# Designing a minibinder for a Brevibacillus laterosporus protein

Our target was the resolvase/invertase-type recombinase catalytic domain-containing protein from Brevibacillus laterosporus.

Target sequence: MMDDIHIYLPNGMRVVIVEPTDRFERMEFAFKGCLQERKWHGWSTISSCGISDINITKLDKYINKMICGLITRYEHKLKEKQANIQLQAKYHGKVLTELELQMIRENKINSNGEIMK

Starting binder: GGYIEINIIYKDKNGIENAGLALIDKSDPELKEKIKRAIKAAKRIKERYGKDSIKSIDITYKNMLPSPEIVKEIYKEAVKNGIDPKKIIIKV

Structure prediction before any mutation:
């Protein structure tokens, strides 16, 4: 039985490495890493990554790849969220003038996707 | 050395994102079998958590190139196991 391993990240998050408790997960994974963020009541798991094979000589590679994957997927979600917020801020509630609509219909849009004047 | 990194991205019963990770060396004599095992693991995940639980199967080639034959085998194995081929993302 392995004790939990806590790895703290510079952004204030952590990865906790645990043995799977679910019967299905125990059949599929040797252990898993849980990416967690700090909440007022403790830590909340955002996502997890299970590792299906243990090779002691490559254990560091597995752990580093697991952490990299957890962080990369989290950062991708943040970038998508930020892009959606920016899109909402730029376009939500916008009222096009007749001229702007006509320019869009005539494909008079610059390389940045902005309406040409 | 070259290797393959397989990540099966799925949602568990609580809606939490999970991944299953496998690393396969280029020189592994069981490389094809291990790829097929990962696809069969995705089938078991689908059976456990529902057909919509699989978000993607990311197969990343590091310091090696996929052969067209192996890519065809990956898609064939996915179809055989009821995995939507659109969920398979091959990265170089």
């Amino acid at each position: 039985m392995m004790d939990d391993i806590h790895i703290y990240l510079p952004n204030g998050m952590r990865v906790v490495i645990v043995e799977p408790t679910d019967r299905f997960e125990r059949m599929e994974f040797a252990f898993k890493g849980c990416l967690q963020e700090r909440k007022w009541h403790g830590w909340s798991t955002i996502s997890s990554c299970g590792i299906s094979d243990i090779n002691i000589t490559k254990l560091d590679k597995y752990i580093n790849k697991m952490i990299c994957g957890l962080i990369t997927r989290y950062e991708h979600k943040l970038k998508e969220k930020q892009a959606n917020i920016q899109l909402q801020a730029k376009y939500h509630g916008k009222v096009l003038t007749e001229l702007e609509l006509q320019m869009i219909r005539e494909n008079k849009i610059n390389s940045n996707g902005e309406i040409m004047k | 050395g070259g290797y393959i990194e397989i990540n099966i991205i799925y949602k568990d019963k609580n809606g939490i994102e999970n991944a299953g990770l496998a690393l396969i060396d280029k020189s592994d004599p069981e490389l094809k079998e291990k790829i097929k095992r990962a696809i069969k693991a995705a089938k078991r995940i689908k059976e456990r958590y529902g057909k919509d639980s699989i978000k993607s199967i990311d197969i990343t080639y590091k310091n090696m190139l996929p052969s067209p034959e192996i890519v065809k085998e990956i898609y064939k194995e996915a179809v055989k196991n009821g995995i939507d081929p659109k969920k398979i993302i091959i990265k170089v």

All structures here were modeled rather than measured, so take every effect on binding as a prediction.

## Trial 1: I9->F

The model suggested that I9->F left affinity lower than before. On the binder's first strand, either side chain rested against target R73. Binder N18 gained a hydrogen bond to target S48, but binder L23 lost contact with target K65. Perhaps the larger ring shifted the fit.

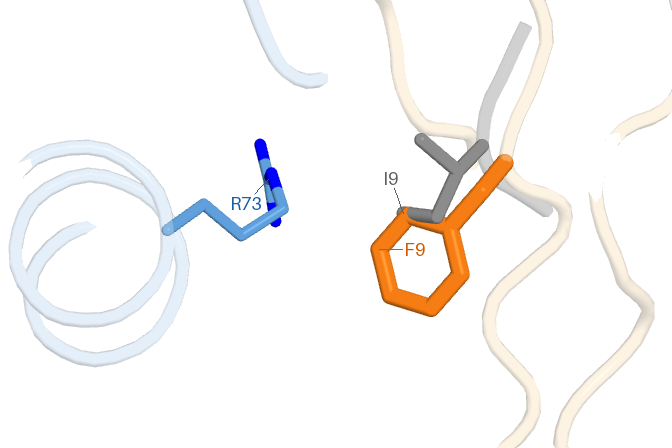
I9->F beside target R73, with the old side chain gray, the new one orange and the target blue. The close-ups each come from a single predicted structure, whose polar contacts are dashed; the text follows the consensus of the predictions, so the two can differ.

## Trial 2: A22->K/L23->I

Here A22->K/L23->I raised predicted binding and became the running best. Both positions lie on the binder's second strand. Residue 22 still only grazed target S52 and Y62, while isoleucine kept leucine's contacts with target K61, Y62 and K65. Binder K62 no longer sat near target K65, possibly easing repulsion, but we cannot credit either replacement individually.

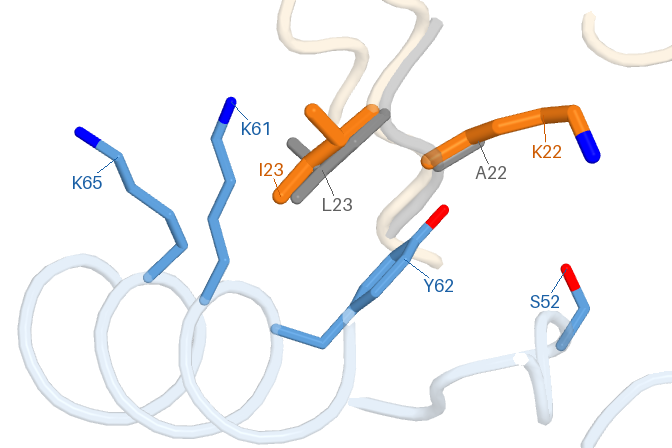
A22->K/L23->I with target S52, K61, Y62 and K65.

## Trial 3: I9->F

On this new background, I9->F probably impaired binding, according to the model. The ring again met target R73, but binder E17 lost its salt bridge to that arginine, and binder L21 lost contact with target M66. We kept isoleucine.

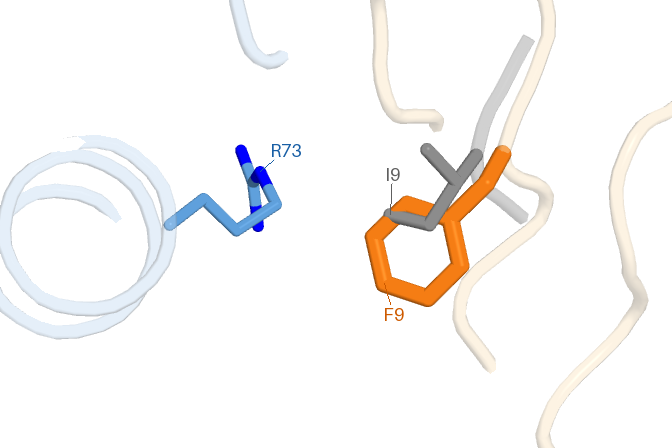
I9->F next to target R73.

## Trial 4: I16->K

The model suggested that I16->K left affinity about where it was. On the second strand, isoleucine had merely brushed target T45, I46 and S47. Lysine leaned against target I46, apparently to little benefit, and was not kept.

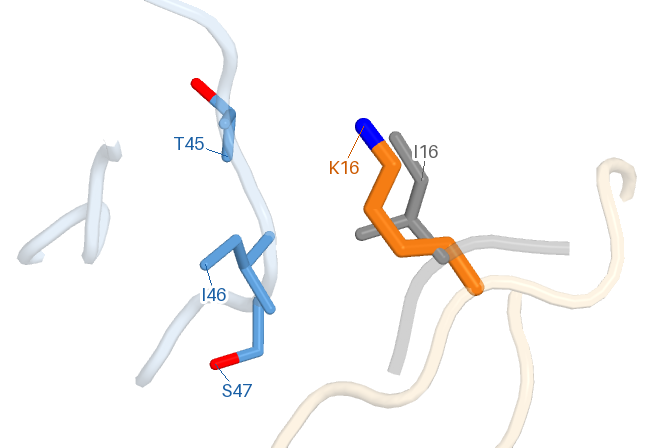
I16->K with target T45, I46 and S47.

## Trial 5: L21->A/Y49->H

Here L21->A/Y49->H sharply lowered predicted binding, leaving no reliable placement for the binder. Its second-strand L21 had nestled among target C49, Y62, K65 and M66, while Y49, on its first helix, had touched target F24. Alanine is too short to fill leucine's space, and histidine offers less aromatic surface than tyrosine, so either could have hurt.

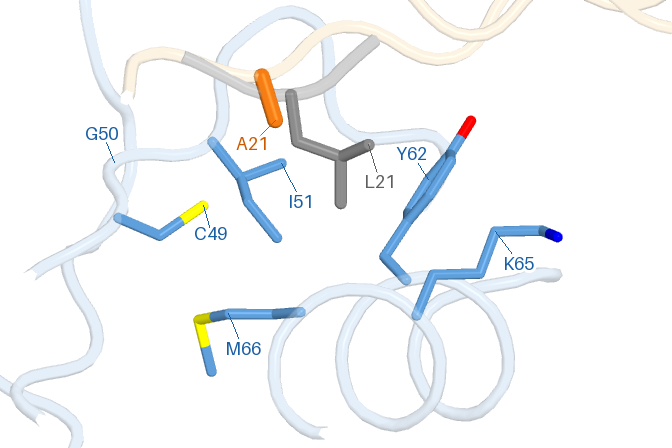
L21->A with target C49, Y62, K65 and M66.

## Trial 6: A19->K

A19->K probably impaired binding severely, and the model could not settle on a complex. This second-strand alanine had formed backbone hydrogen bonds with target S48 and G50 and touched target C49. Lysine may have forced a positive charge into a sheltered spot near target R73.

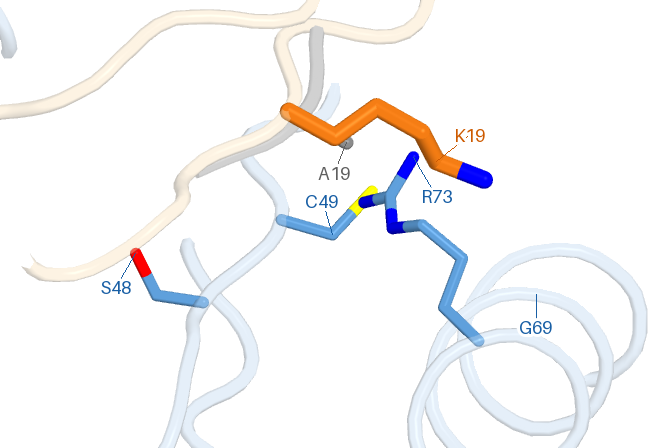
A19->K with target S48, C49, G69 and R73.

## Trial 7: L21->I/R48->A

The model suggested that L21->I/R48->A left affinity far lower than before. Isoleucine held on to target C49 and G50 but lost target Y62, K65 and M66; branching close to the backbone may shorten its reach. On the first helix, alanine still touched target F24 but gave up arginine's salt bridge to target D22. New contacts elsewhere evidently did not compensate.

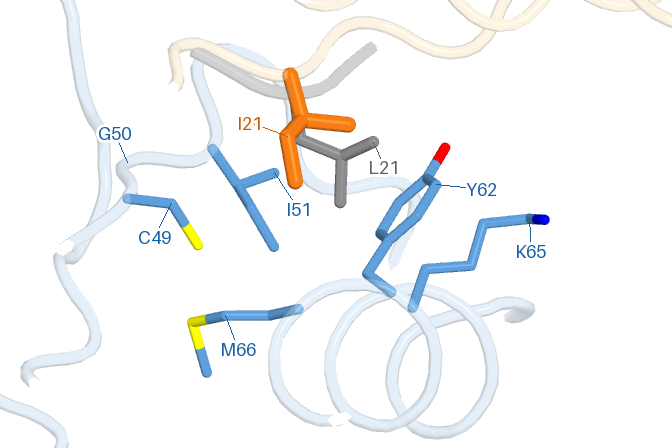
L21->I with target C49, G50, Y62, K65 and M66.

## Trial 8: E17->N/R48->M

Here E17->N/R48->M greatly lowered predicted binding, and no dependable complex emerged. Binder E17, on the second strand, had paired its backbone with target S48 and its charge with target R73 and K77. Neutral side chains could replace neither those salt bridges nor the one from binder R48 to target D22.

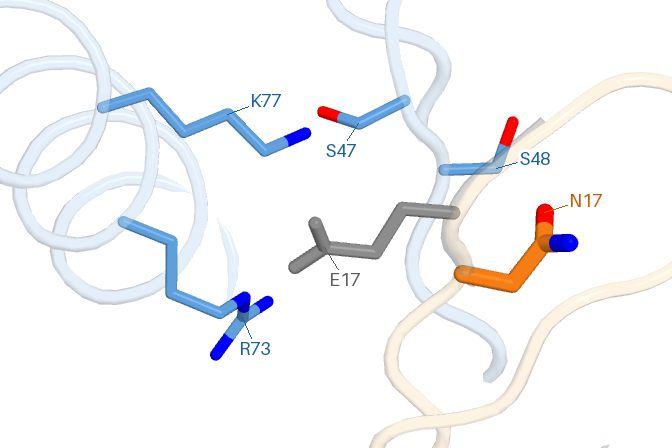
E17->N, overlaid on the earlier design's pose, with target S48, R73 and K77.

## Trial 9: N18->H/L21->Q

N18->H/L21->Q probably impaired binding in the model. Histidine, on the second strand, gained a hydrogen bond to target S48. Glutamine added backbone bonding to target S52 but abandoned target Y62, K65 and M66, and binder E17 and I23 lost contacts too. A polar amide seems a poor substitute for leucine's nonpolar tip.

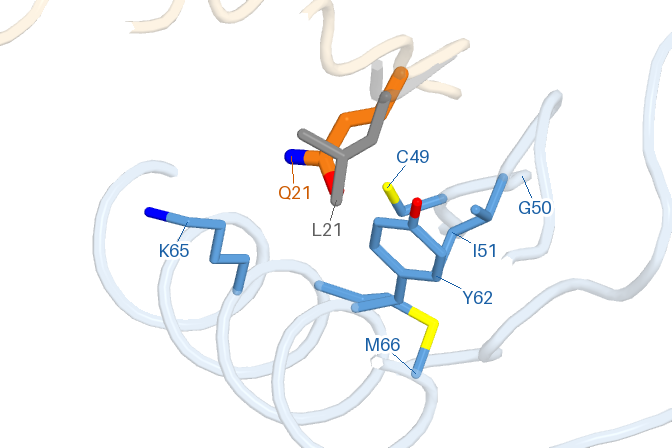
L21->Q with target C49, G50, Y62, K65 and M66.

## Trial 10: I16->K/A41->K

The model suggested that I16->K/A41->K left affinity higher than before, making this the running best. Binder K16 now hydrogen-bonded to the backbone of target T45. On the first helix, where alanine had scarcely reached the target, K41 hydrogen-bonded to target S52 and the backbone of target E28. Meanwhile, binder R48 lost its bridge to target D22. Since I16->K alone had changed little, the gain likely came from K41 or the combination.

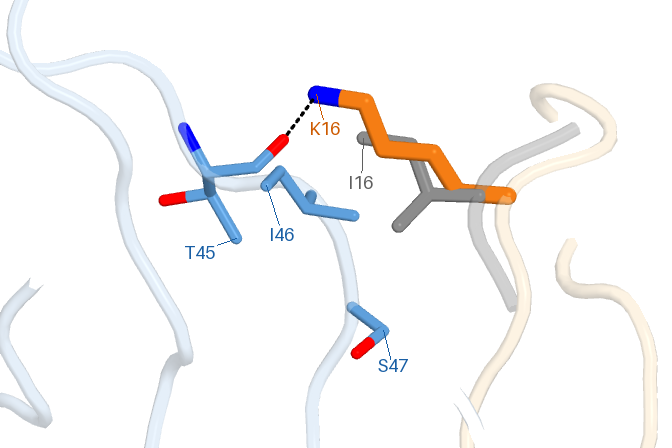
I16->K beside target T45, I46 and S47.

## Trial 11: D25->L/R44->Y

Here D25->L/R44->Y lowered predicted binding substantially. Binder D25, on the second strand, had formed salt bridges with target K58 and K61, and binder R44, on the first helix, with target E28. Leucine found no stable partner, and tyrosine only skimmed target F24. These sites appear to prefer complementary charge, though we cannot divide the loss between them.

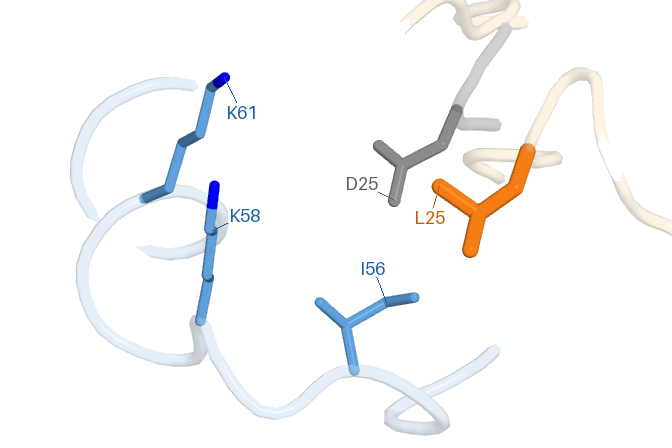
D25->L with target I56, K58 and K61.

## Trial 12: I23->F/D25->Q

By the model's estimate, I23->F/D25->Q probably impaired binding badly. Phenylalanine kept touching target Y62 and K65 but lost target K61, and its backbone bond moved from target Y62 to D53. Glutamine gave up aspartate's salt bridges. Farther along, binder E17 lost its bonds to target S48 and R73, suggesting that the disturbance spread down the strand.

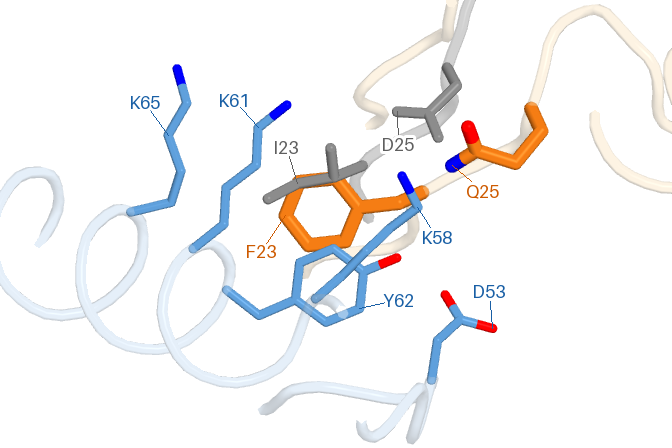
I23->F/D25->Q with target D53, K58, K61, Y62 and K65.

## Trial 13: Y3->F

The model suggested that Y3->F left affinity essentially unchanged. This first-strand ring still lay against target K61 and K65, losing only the hydrogen bond to the latter. The hydroxyl therefore seemed dispensable, although tyrosine stayed in the running best.

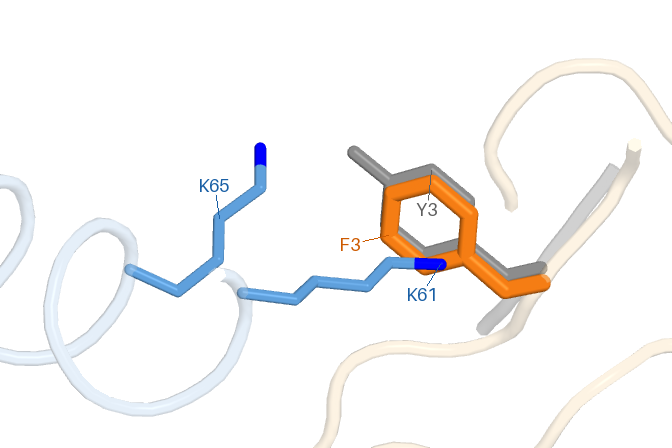
Y3->F with target K61 and K65.

## Trial 14: K16->Q/E17->R

Here K16->Q/E17->R lowered predicted binding drastically, with no trustworthy arrangement of the two proteins. Glutamine replaced the lysine that had bonded to target T45, while arginine reversed the charge facing target R73 and K77. Repulsion is the likelier culprit, since position 16 had already tolerated quite different side chains.

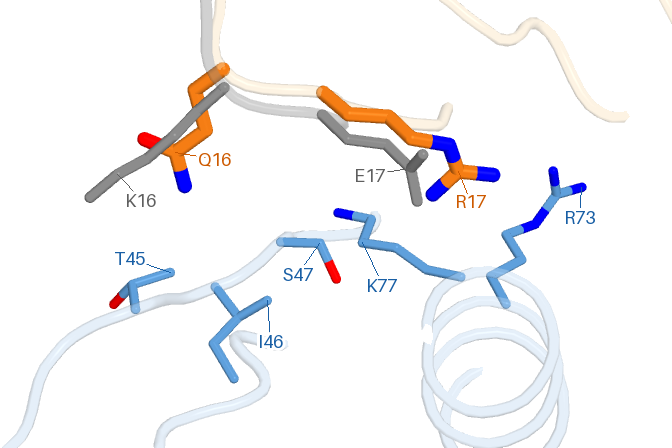
K16->Q/E17->R with target T45, R73 and K77.

## Trial 15: N18->F

N18->F probably improved binding, the model indicated, and it became the running best. Asparagine had made only glancing contact with target E25 and S48. Phenylalanine settled among target E25, F29, K32, S48, C49 and G50, plausibly burying nonpolar surface that the small amide had left uncovered. The gain came even though binder D12 now lay near the similarly charged target E25.

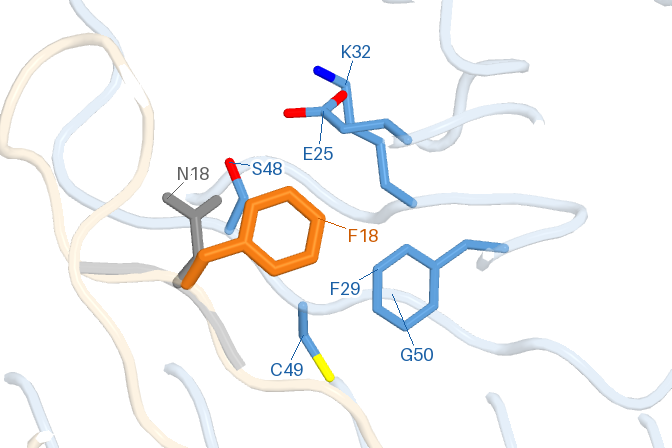
N18->F among target E25, F29, K32, S48, C49 and G50.

## Trial 16: A19->F/R48->H

The model suggested that A19->F/R48->H left affinity roughly where it was, so neither replacement was kept. Phenylalanine preserved the backbone pairing and reached target G69, L70 and R73, while histidine still touched target F24. The extra contacts brought no net gain, but they suggest that lysine's earlier trouble at position 19 was charge more than size.

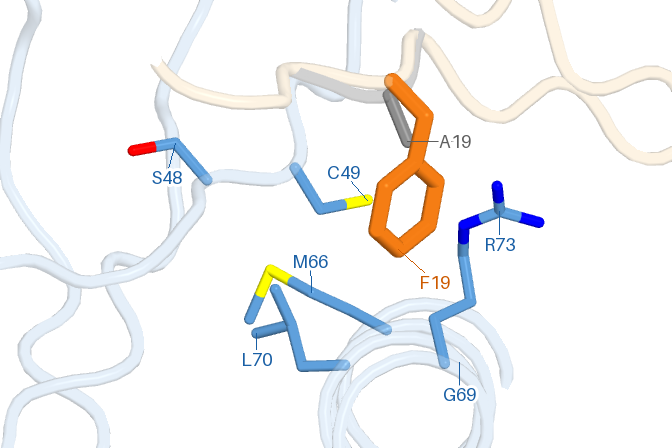
A19->F with target S48, C49, G69, L70 and R73.

## Trial 17: Y10->L/E17->H

Here Y10->L/E17->H steeply lowered predicted binding, and the binder's position became uncertain. Its first-strand Y10 had hardly met target F29, though it may have supported the fold. Histidine removed the negative charge facing target R73 and K77. Every replacement of binder E17 had fared this way, albeit always alongside another change.

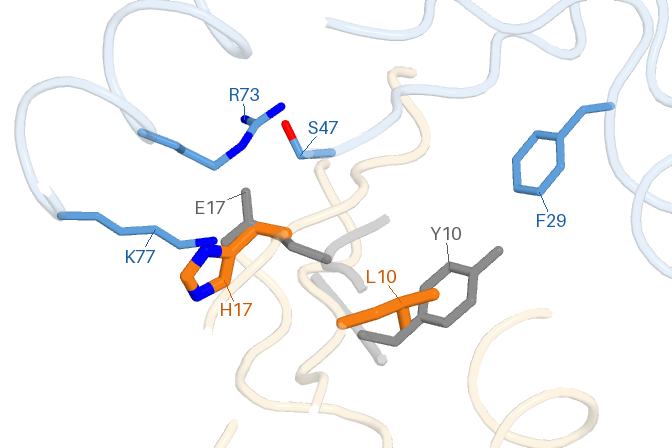
Y10->L/E17->H, overlaid on the earlier design's pose, with target F29, R73 and K77.

## What the predictions favored

The best design overall came from trial 15 and carried I16->K/N18->F/A22->K/L23->I/A41->K. It had a confidently modeled interface and far better predicted binding than the start.

Final binder: GGYIEINIIYKDKNGKEFAGLKIIDKSDPELKEKIKRAIKKAKRIKERYGKDSIKSIDITYKNMLPSPEIVKEIYKEAVKNGIDPKKIIIKV

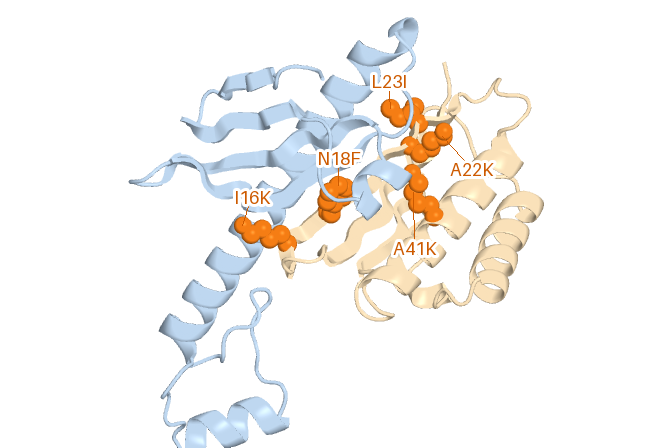
The whole final complex, with the target pale blue, the binder pale orange and the changed side chains as orange spheres.

So what did this target want? The predictions favored a binder strand whose backbone at positions 17, 19 and 21 paired with target S48 and G50. Along it, they favored phenylalanine at 18 beside target F29, an uncharged residue at 19, leucine at 21 reaching target M66, and an aliphatic residue at 23 against target Y62. Acids belonged at both ends, with binder E17 facing target R73 and K77, and binder D25 facing target K58 and K61. On the helix, they favored binder K41 and R44 near target E28, with binder I45 and Y49 against target F24.

The clearest things to avoid were phenylalanine at binder position 9 and lysine at 19. Replacing binder L21 or removing the charge at 17, 25 or 44 was also disfavored, though that evidence came only from paired replacements.